Designing a minibinder against a Bacillota GCN5-related N-acetyltransferase

This site asks a binder to cover aromatic side chains while accommodating the many carboxylates around them. The rings offer hydrophobic surface, but a charged group is costly to take out of water unless it finds a partner. The target was a GCN5-related N-acetyltransferase from Bacillota, possibly a single domain of the protein.

Target sequence: MKVLLCEDADWLLSEEAFSIYASCMFQPTYEDYKAQMEDCLTDSSVKVFVCEHRDKKTGMMVLKLSEAVAEIVGIAVSDNARRKGIGKQLIQRVMESENMESIKAQTDDDSIGFYRKCGFSDERIVIEYPDGSAVRYNCVLR

The starting design was a helical minibinder of 88 residues: MLKKAIKKFEEVASGKYDLKKSVEILEKLYEIVEEYIEEIEKDPEYFKLVIQELNGNSGYPTKLNLEKIKEFYKEVEEALEEYKKLAQ

A model of the two together, with the target as the first chain:
């Protein structure tokens, strides 16, 4: 498995990239993906990393960097790659190569298991909305 | 959560409720979505939280996200006006 900083804007805006990233989006459309990625590409604090296996992309992670802290904007790994611990390796390799002191994420009940398996500590919080409340988890890996 | 408001609107549009109940639900949804938009426009961090909930993970809020939320608000308004006429 290779982990690479992706600087290929044409590929990042492609439907192939969307097909990989869609798994971490709710009700994904290419229109929403493209709008998000276009904004990410104009933000110098955002970096996109890809996992490759035999020259085939199998995962993506979008990070927003601030000093020595990174925030996971989104991480998508195929189901087969997820079972092989590739998501954990992707996070660890990027944390090392970018010399980050910590990586953080905010997530929900459905995804908290992934972050815990990756070694993140977490804090359960309740967010109040006009139509009720929702449980979220602030996750940190040092 | 905004996605629950969207789902409730779809239930009304599918004919799940009688006209009187549908008007009550739409009036409530109209107020809820208005408050979402007001808070989103005041506070970028709140906007981020709303988009994270809507997208199911960490998200990157976009202008298109806001446009679609405002479009939903107009859809609720139009439906409310229509259902009020039918229920009079």
């Amino acid at each position: 498995m290779k982990v690479l900083l992706c600087e290929d804007a044409d590929w990042l805006l492609s439907e192939e990239a969307f097909s990989i990233y869609a798994s971490c989006m709710f009700q994904p459309t290419y229109e929403d993906y493209k709008a998000q990625m276009e904004d990410c590409l104009t933000d110098s604090s955002v970096k996109v990393f890809v996992c490759e296996h035999r020259d085939k992309k199998t995962g993506m992670m979008v990070l927003k960097l601030s000093e020595a802290v990174a925030e996971i904007v989104g991480i998508a790994v195929s189901d087969n790659a997820r079972r092989k611990g590739i998501g954990k390796q992707l996070i660890q390799r990027v944390m090392e190569s970018e010399n980050m002191e910590s990586i953080k994420a905010q997530t929900d009940d459905d995804s908290i298991g992934f972050y815990r398996k990756c070694g993140f500590s977490d804090e359960r919080i309740v967010i109040e909305y006009p139509d009720g409340s929702a449980v979220r988890y602030n996750c940190v890996l040092r | 959560m905004l996605k629950k408001a969207i789902k409730k609107f779809e239930e009304v549009a599918s004919g799940k409720y009688d006209l009187k109940k549908s008007v009550e639900i739409l009036e409530k949804l109209y107020e809820i979505v208005e408050e979402y938009i007001e808070e989103i426009e005041k506070d970028p961090e709140y906007f981020k939280l709303v988009i994270q909930e809507l997208n199911g993970n960490s998200g990157y809020p976009t202008k298109l996200n806001l446009e679609k939320i405002k479009e939903f608000y107009k859809e609720v308004e139009e439906a409310l006006e229509e259902y009020k006429k039918l229920a009079q």

Each trial made a substitution in the best design so far, the incumbent. All structures and outcomes here were computed, and none was measured in an assay.

The first trial, E53A, changed Glu53 in the binder's third helix, which lay against target Tyr129 and formed a salt bridge with target Arg136. The substitution was predicted to be strongly affinity-reducing. The variant could not be placed on the target with confidence, probably because a methyl group is too small to engage either partner.

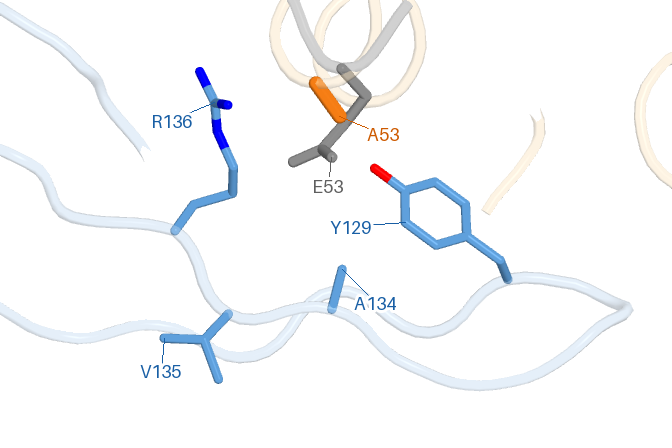
E53A is shown with the old side chain in gray, the new one in orange, and target Tyr129, Ala134, Val135 and Arg136 in blue. In every panel, a dashed line is a polar contact in that particular model; some don't hold up in repeat predictions, and the text doesn't count them.

G56N added a side chain to binder Gly56, which sat in the loop after the third helix and only grazed target Phe26. Versus the incumbent, the variant was predicted to be much the weaker binder. No reliable binding mode emerged. Glycine fits tight spaces and backbone angles that most residues resist, and this loop may have needed either property.

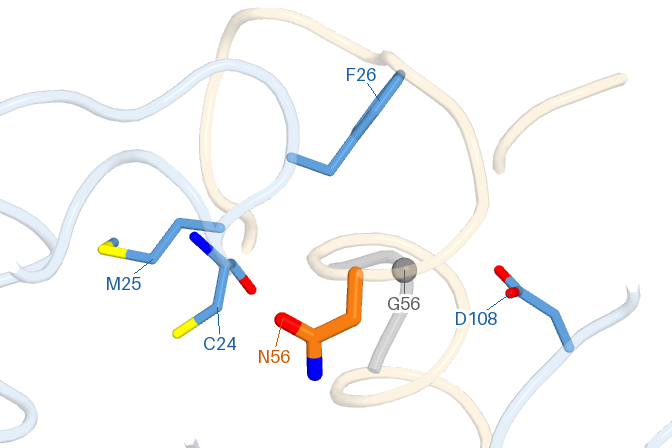
G56N is overlaid on the earlier design's pose, near target Cys24, Met25, Phe26 and Asp108.

K48R exchanged one base for another in the binder's third helix, where Lys48 paired with target Glu71. The substitution was computed to be about neutral for affinity and was not kept. Arginine preserved the salt bridge, and hydrogen bonds appeared from binder Asn57 to target Tyr115 and from binder Ser58 to target Tyr21. Either positive group apparently served the carboxylate equally well.

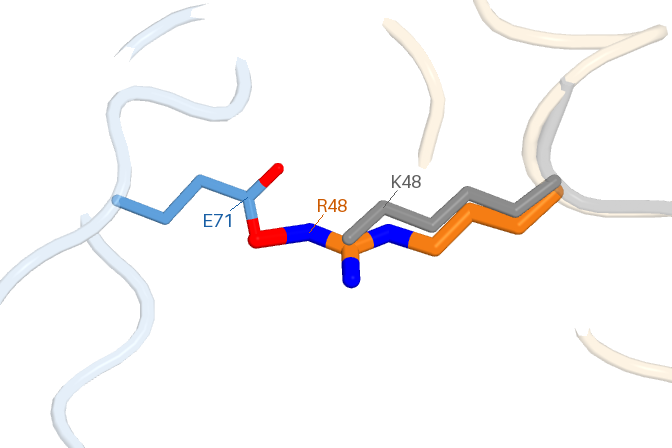
K48R is shown beside target Glu71.

K68A trimmed Lys68 in the binder's fourth helix, a salt-bridge partner of target Glu31 and Asp32. With this substitution, the complex was expected to form less readily. Alanine made no lasting contact. Binder Asn57 gained a hydrogen bond to target Ser111, but binder Leu54 and Leu64 lost their packing against target Phe26 and Glu31, respectively. The lysine's charge probably helped hold this helix against the acidic patch.

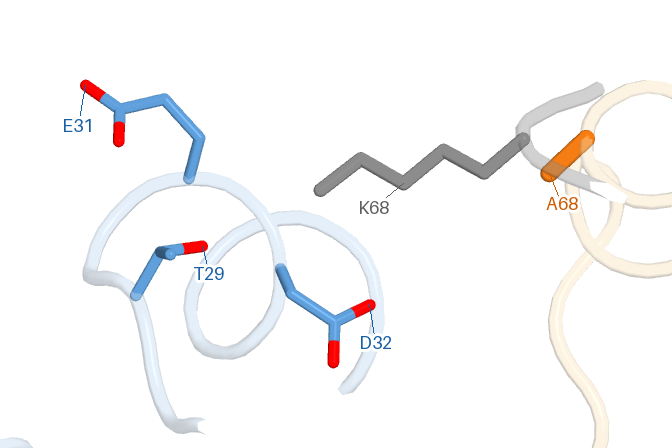
K68A is shown with target Thr29, Glu31 and Asp32.

L64Y altered the same binder helix, where Leu64 rested on target Glu31 and Ala35. For L64Y, binding was predicted to hold, and the incumbent stayed. The tyrosine packed against target Asp32 and Ala35 and hydrogen-bonded to Asp32, while binder Lys68 lost its salt bridges. Among other adjustments, binder Gln52 gained a hydrogen bond to target Glu71. The gains and losses may simply have cancelled.

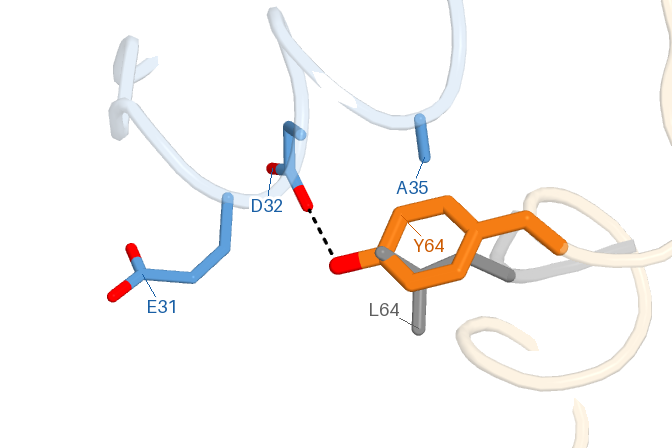
L64Y is shown with target Glu31, Asp32 and Ala35.

E53Q replaced the carboxylate of binder Glu53, the partner of target Tyr129 and Arg136, with an amide. The prediction marked it as affinity-reducing. The variant's position on the target was uncertain, so no new contacts could be assigned. Glutamine keeps roughly the shape of glutamate, which suggests that the charge mattered for a side chain of this size.

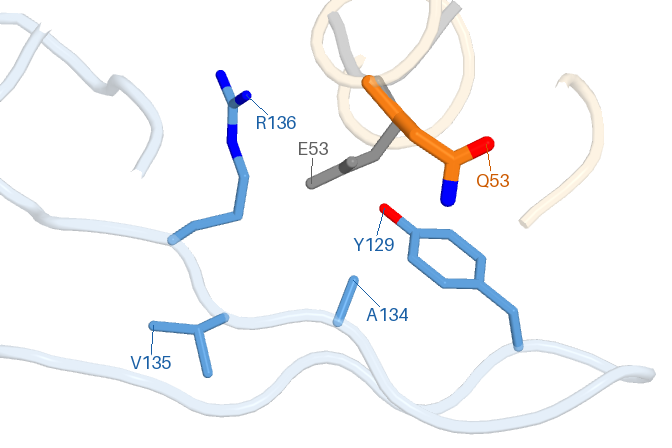
E53Q is shown with target Tyr129, Ala134, Val135 and Arg136.

V50K put lysine in place of Val50, which leaned on target Tyr129 from the binder's third helix. Against the incumbent, this variant was modelled as a far weaker binder. It found no well-defined arrangement with the target. A long, charged side chain probably suited this nonpolar spot poorly, and it may also have disturbed the binder's own packing.

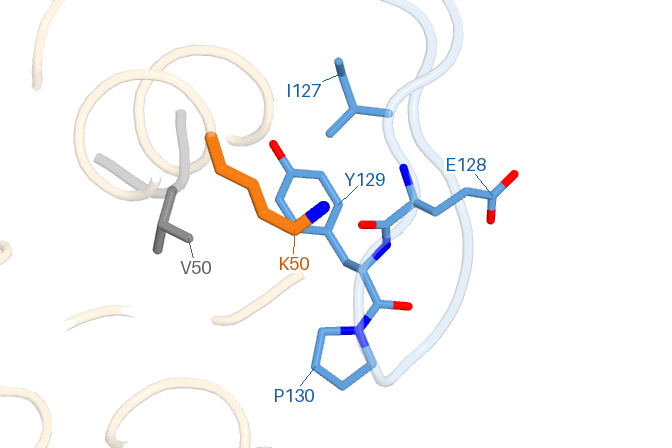
V50K is overlaid on the earlier design's pose, near target Ile127, Glu128, Tyr129 and Pro130.

L54S changed binder Leu54, further along that helix and in contact with target Phe26. The substitution was predicted to reduce affinity sharply. The resulting complex was too uncertain to interpret, but a small, polar serine presumably could not replace the hydrophobic surface that leucine offered the ring.

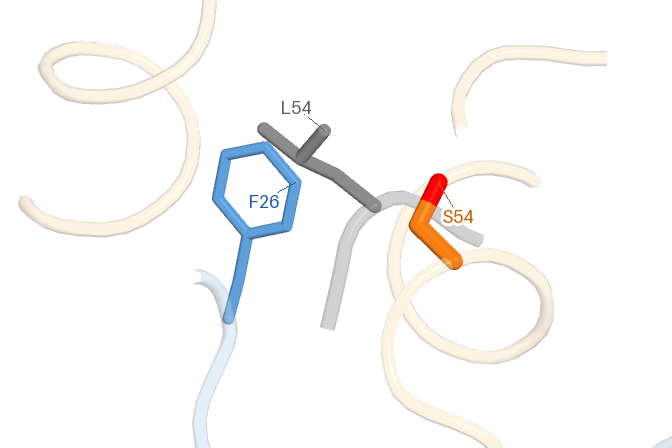
L54S is shown beside target Phe26.

E53Y placed an aromatic ring at binder position 53, where glutamate had engaged target Tyr129 and Arg136. With E53Y, the complex was expected to form about as readily, and the substitution was not adopted. The tyrosine gave up the salt bridge and packed against target Tyr129 and Ala134. Binder Met1 lost its own contact with that alanine, and binder Lys68 lost its bridge to target Glu31. Broad ring packing seemed able to compensate for the missing charge.

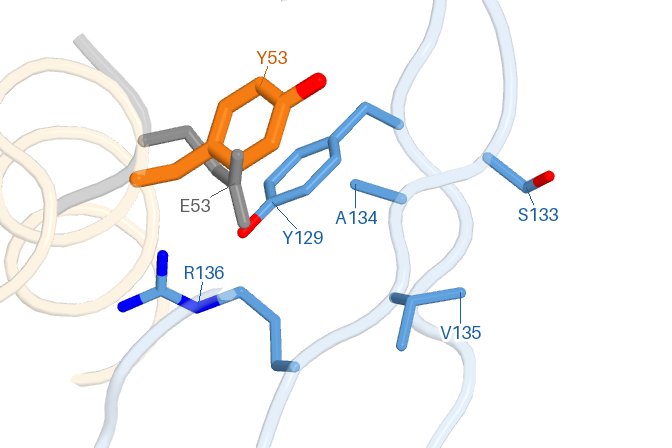
E53Y is shown with target Tyr129, Ser133, Ala134, Val135 and Arg136.

Y60F removed the hydroxyl from Tyr60, a binder loop residue that nestled against target Gln36, Asp39, Cys40 and Val73 and hydrogen-bonded to target Asp43. Here binding was predicted to fall steeply. No dependable placement was found. Because the ring was retained, the result points to the hydroxyl, probably through its bond to the aspartate, as an anchor for the loop.

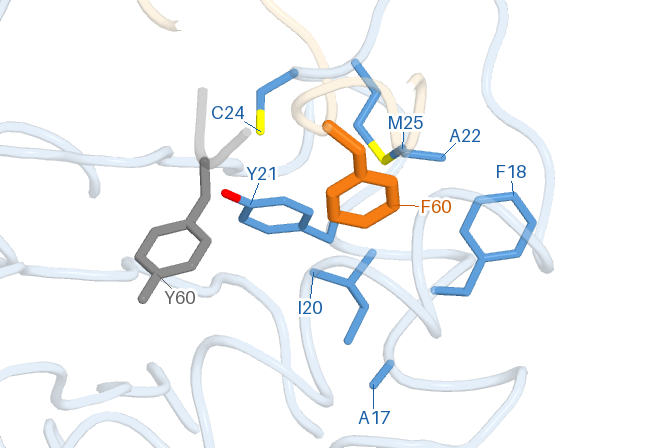
Y60F is overlaid on the earlier design's pose, with target residues including Phe18, Tyr21, Cys24 and Met25.

N57L changed Asn57 in the same binder loop, which only brushed target Cys24, Gln106, Thr107, Tyr115 and Arg136. The computed verdict was roughly affinity-neutral, so the starting design remained the incumbent. Leucine packed against target Tyr21, and binder Glu10 gained a hydrogen bond to target Gln27, but binder Tyr60 lost contact with target Gln36 and Asp39. The loop appeared to trade one patch of packing for another.

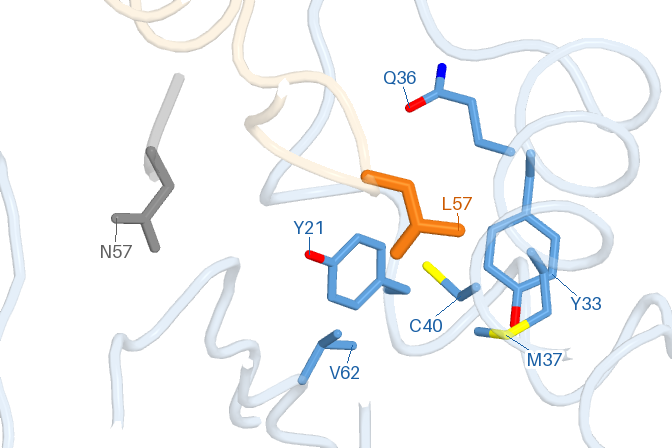
N57L is shown with the old binder overlaid on the new pose, among target residues including Tyr21, Tyr33, Gln36 and Met37.

K4R changed Lys4 in the binder's first helix, which had no persistent contact with the target. Versus the incumbent, the variant was predicted to be the stronger binder, and it became the new incumbent. Arg4 formed a salt bridge with target Asp131 and hydrogen bonds to the backbone of target Gly132 and Ser133. Elsewhere, binder Ile32 reached target Pro130 and binder Gln52 bonded to target Glu71, while binder Val50 left target Tyr129. Since the charge was unchanged, the benefit probably came from the guanidinium's reach and its ability to donate hydrogen bonds in several directions.

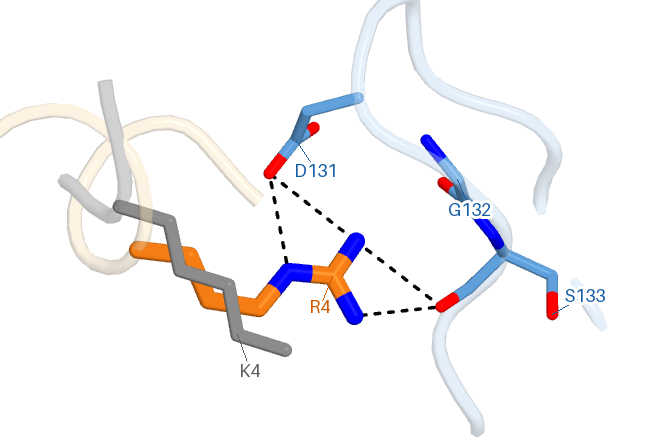
K4R is shown with target Asp131, Gly132 and Ser133.

M1F, made with Arg4 in place, changed the binder's N-terminal Met1, which touched target Tyr129 and Ala134 and hydrogen-bonded through its backbone to target Asp131. The substitution was computed to reduce affinity greatly. Phenylalanine kept the packing but lost the backbone bond. Binder Ser58 also parted from target Val73, and binder Lys68 lost its bridge to target Glu31. The rigid ring may have displaced a terminus that flexible methionine allowed to settle.

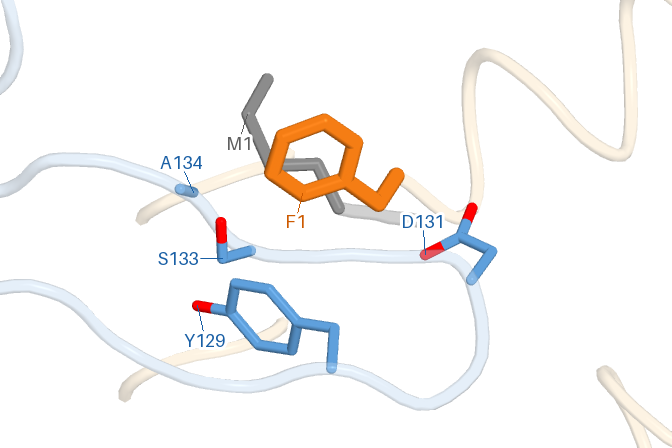
M1F is shown with target Tyr129, Asp131, Ser133 and Ala134.

E35Y replaced Glu35 in the binder's second helix, which lay against target Pro130. With tyrosine there, the complex was expected to form less readily. The ring met the same proline and added no new partner. Aromatic rings often stack well on proline, and the contacts did not explain this loss.

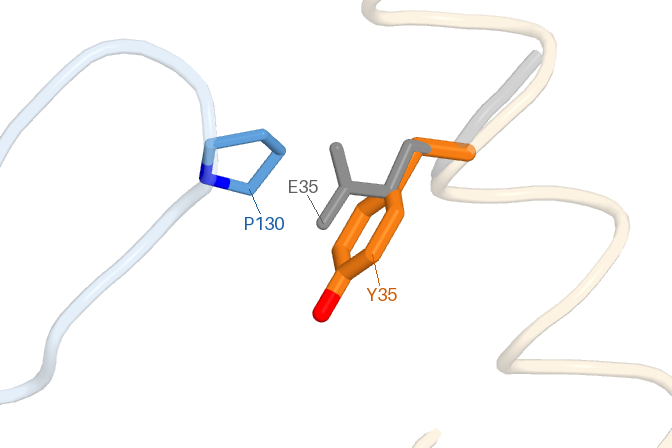
E35Y is shown beside target Pro130.

G56D introduced an acid at binder Gly56, which in this incumbent lightly touched target Thr107, Asp108 and Arg136. For G56D, predicted binding fell a long way. The variant had no convincing position on the target. Repulsion from target Asp108 may have contributed, but neutral asparagine had also fared badly, so limited room or a need for glycine's backbone freedom was the likelier cause.

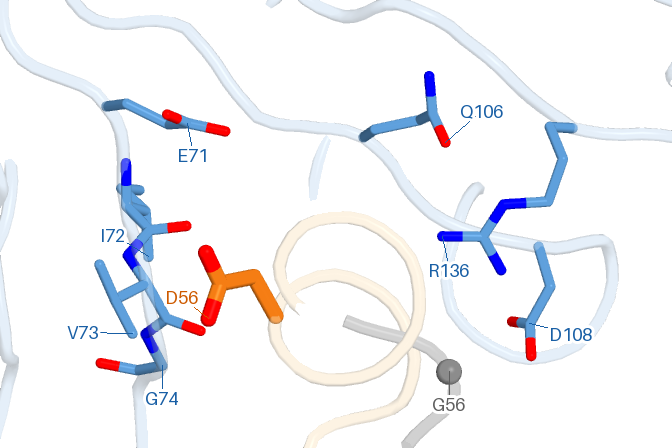
G56D is overlaid on the earlier design's pose, with target residues including Val73, Gln106, Asp108 and Arg136.

E53M returned to binder Glu53, whose steady contact in this incumbent was with target Tyr129. It was modelled as strongly affinity-reducing. Methionine still touched that ring, but the binder shifted, losing hydrogen bonds from its Arg4, Gln52 and Ser58 to target Gly132, Glu71 and Ile72, respectively. Taken with the other variants here, this suggested that touching Tyr129 was insufficient without either a carboxylate or tyrosine's broad ring.

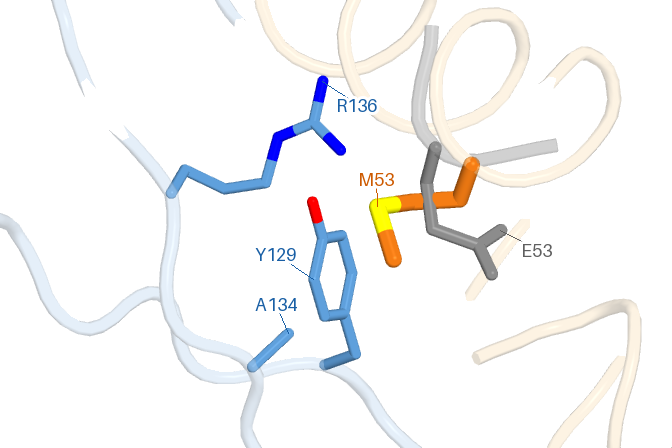
E53M is shown with target Tyr129, Ala134 and Arg136.

S58K lengthened binder loop residue Ser58, which hydrogen-bonded to the backbone of target Ile72 and packed against target Val73. Compared with the incumbent, the variant was predicted to bind more weakly. Lys58 made only a backbone-to-backbone hydrogen bond with Val73. Binder Lys3 gained a salt bridge to target Asp108, but binder Tyr46, Gln52 and Tyr60 lost contacts with target Tyr129, Glu71 and Gln36, respectively. A small hydroxyl side chain probably fitted this strand better than a long amine.

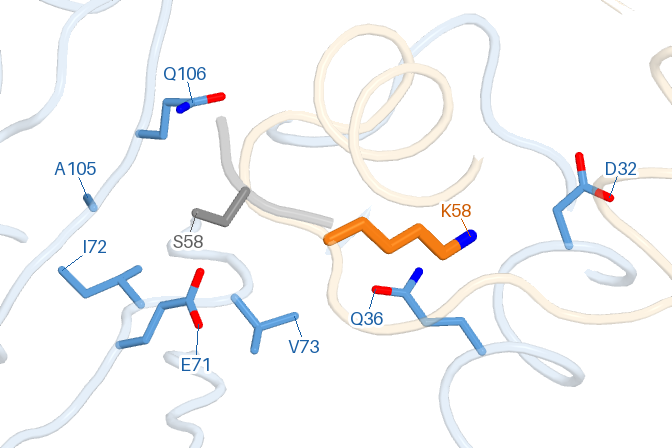
S58K is shown with target residues including Glu71, Ile72, Val73 and Gln106.

E39K reversed the charge of Glu39 in the binder's second helix, a residue with no stable target contact. The substitution was predicted to enhance affinity and was kept. Lysine made no stable contact either, although binder Ser58 gained packing against target Glu71 and binder Glu53 lost its packing against target Tyr129. These contacts did not explain the gain. A more favorable long-range interaction with the acidic site is one possibility.

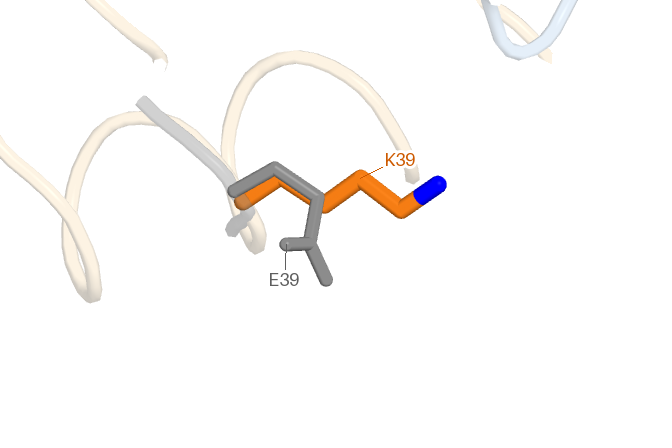
E39K is shown with no target residue close enough to be drawn.

The best design was therefore K4R/E39K, which had a confidently modelled interface and was predicted to bind far better than the start.

Final sequence: MLKRAIKKFEEVASGKYDLKKSVEILEKLYEIVEEYIEKIEKDPEYFKLVIQELNGNSGYPTKLNLEKIKEFYKEVEEALEEYKKLAQ

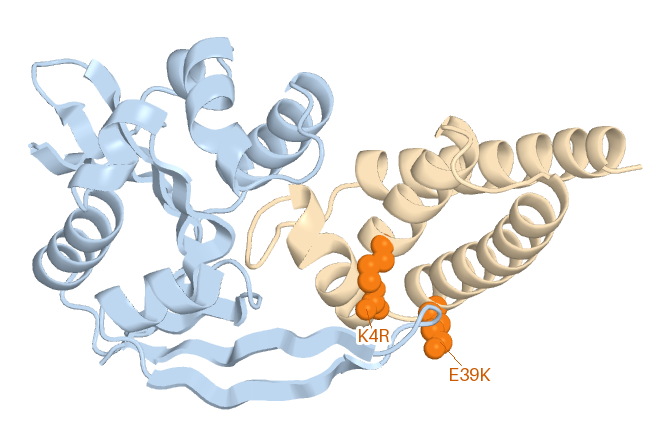
The final complex is shown with the target in pale blue, the binder in pale orange, and the side chains changed by K4R/E39K as orange spheres.

The predictions favor a binder that holds the target's loop around Tyr129 and Asp131 with both packing and hydrogen bonds. On the binder, that means arginine at position 4, methionine at 1 and a compact hydrophobic residue such as valine at 50. Position 53 suits glutamate, which can pair with target Arg136, although tyrosine did about as well in the starting design. Binder Leu54 supplies hydrophobic cover for target Phe26. The following binder loop favors glycine at 56, a small serine at 58 against the target's strand, and tyrosine at 60 with its hydroxyl directed at target Asp43.

Positive charge is favored at binder position 68, opposite target Glu31 and Asp32, and either lysine or arginine serves at 48, opposite target Glu71. Lysine is also preferred to glutamate at 39, outside the direct contacts, while positions 57 and 64 show some tolerance. The predictions argue against adding positive charge indiscriminately, since lysine was unfavorable at binder positions 50 and 58. They also disfavor phenylalanine at 1, tyrosine at 35, alanine, glutamine or methionine at 53, a small polar residue at 54, asparagine or aspartate at 56, and removal of the hydroxyl at 60.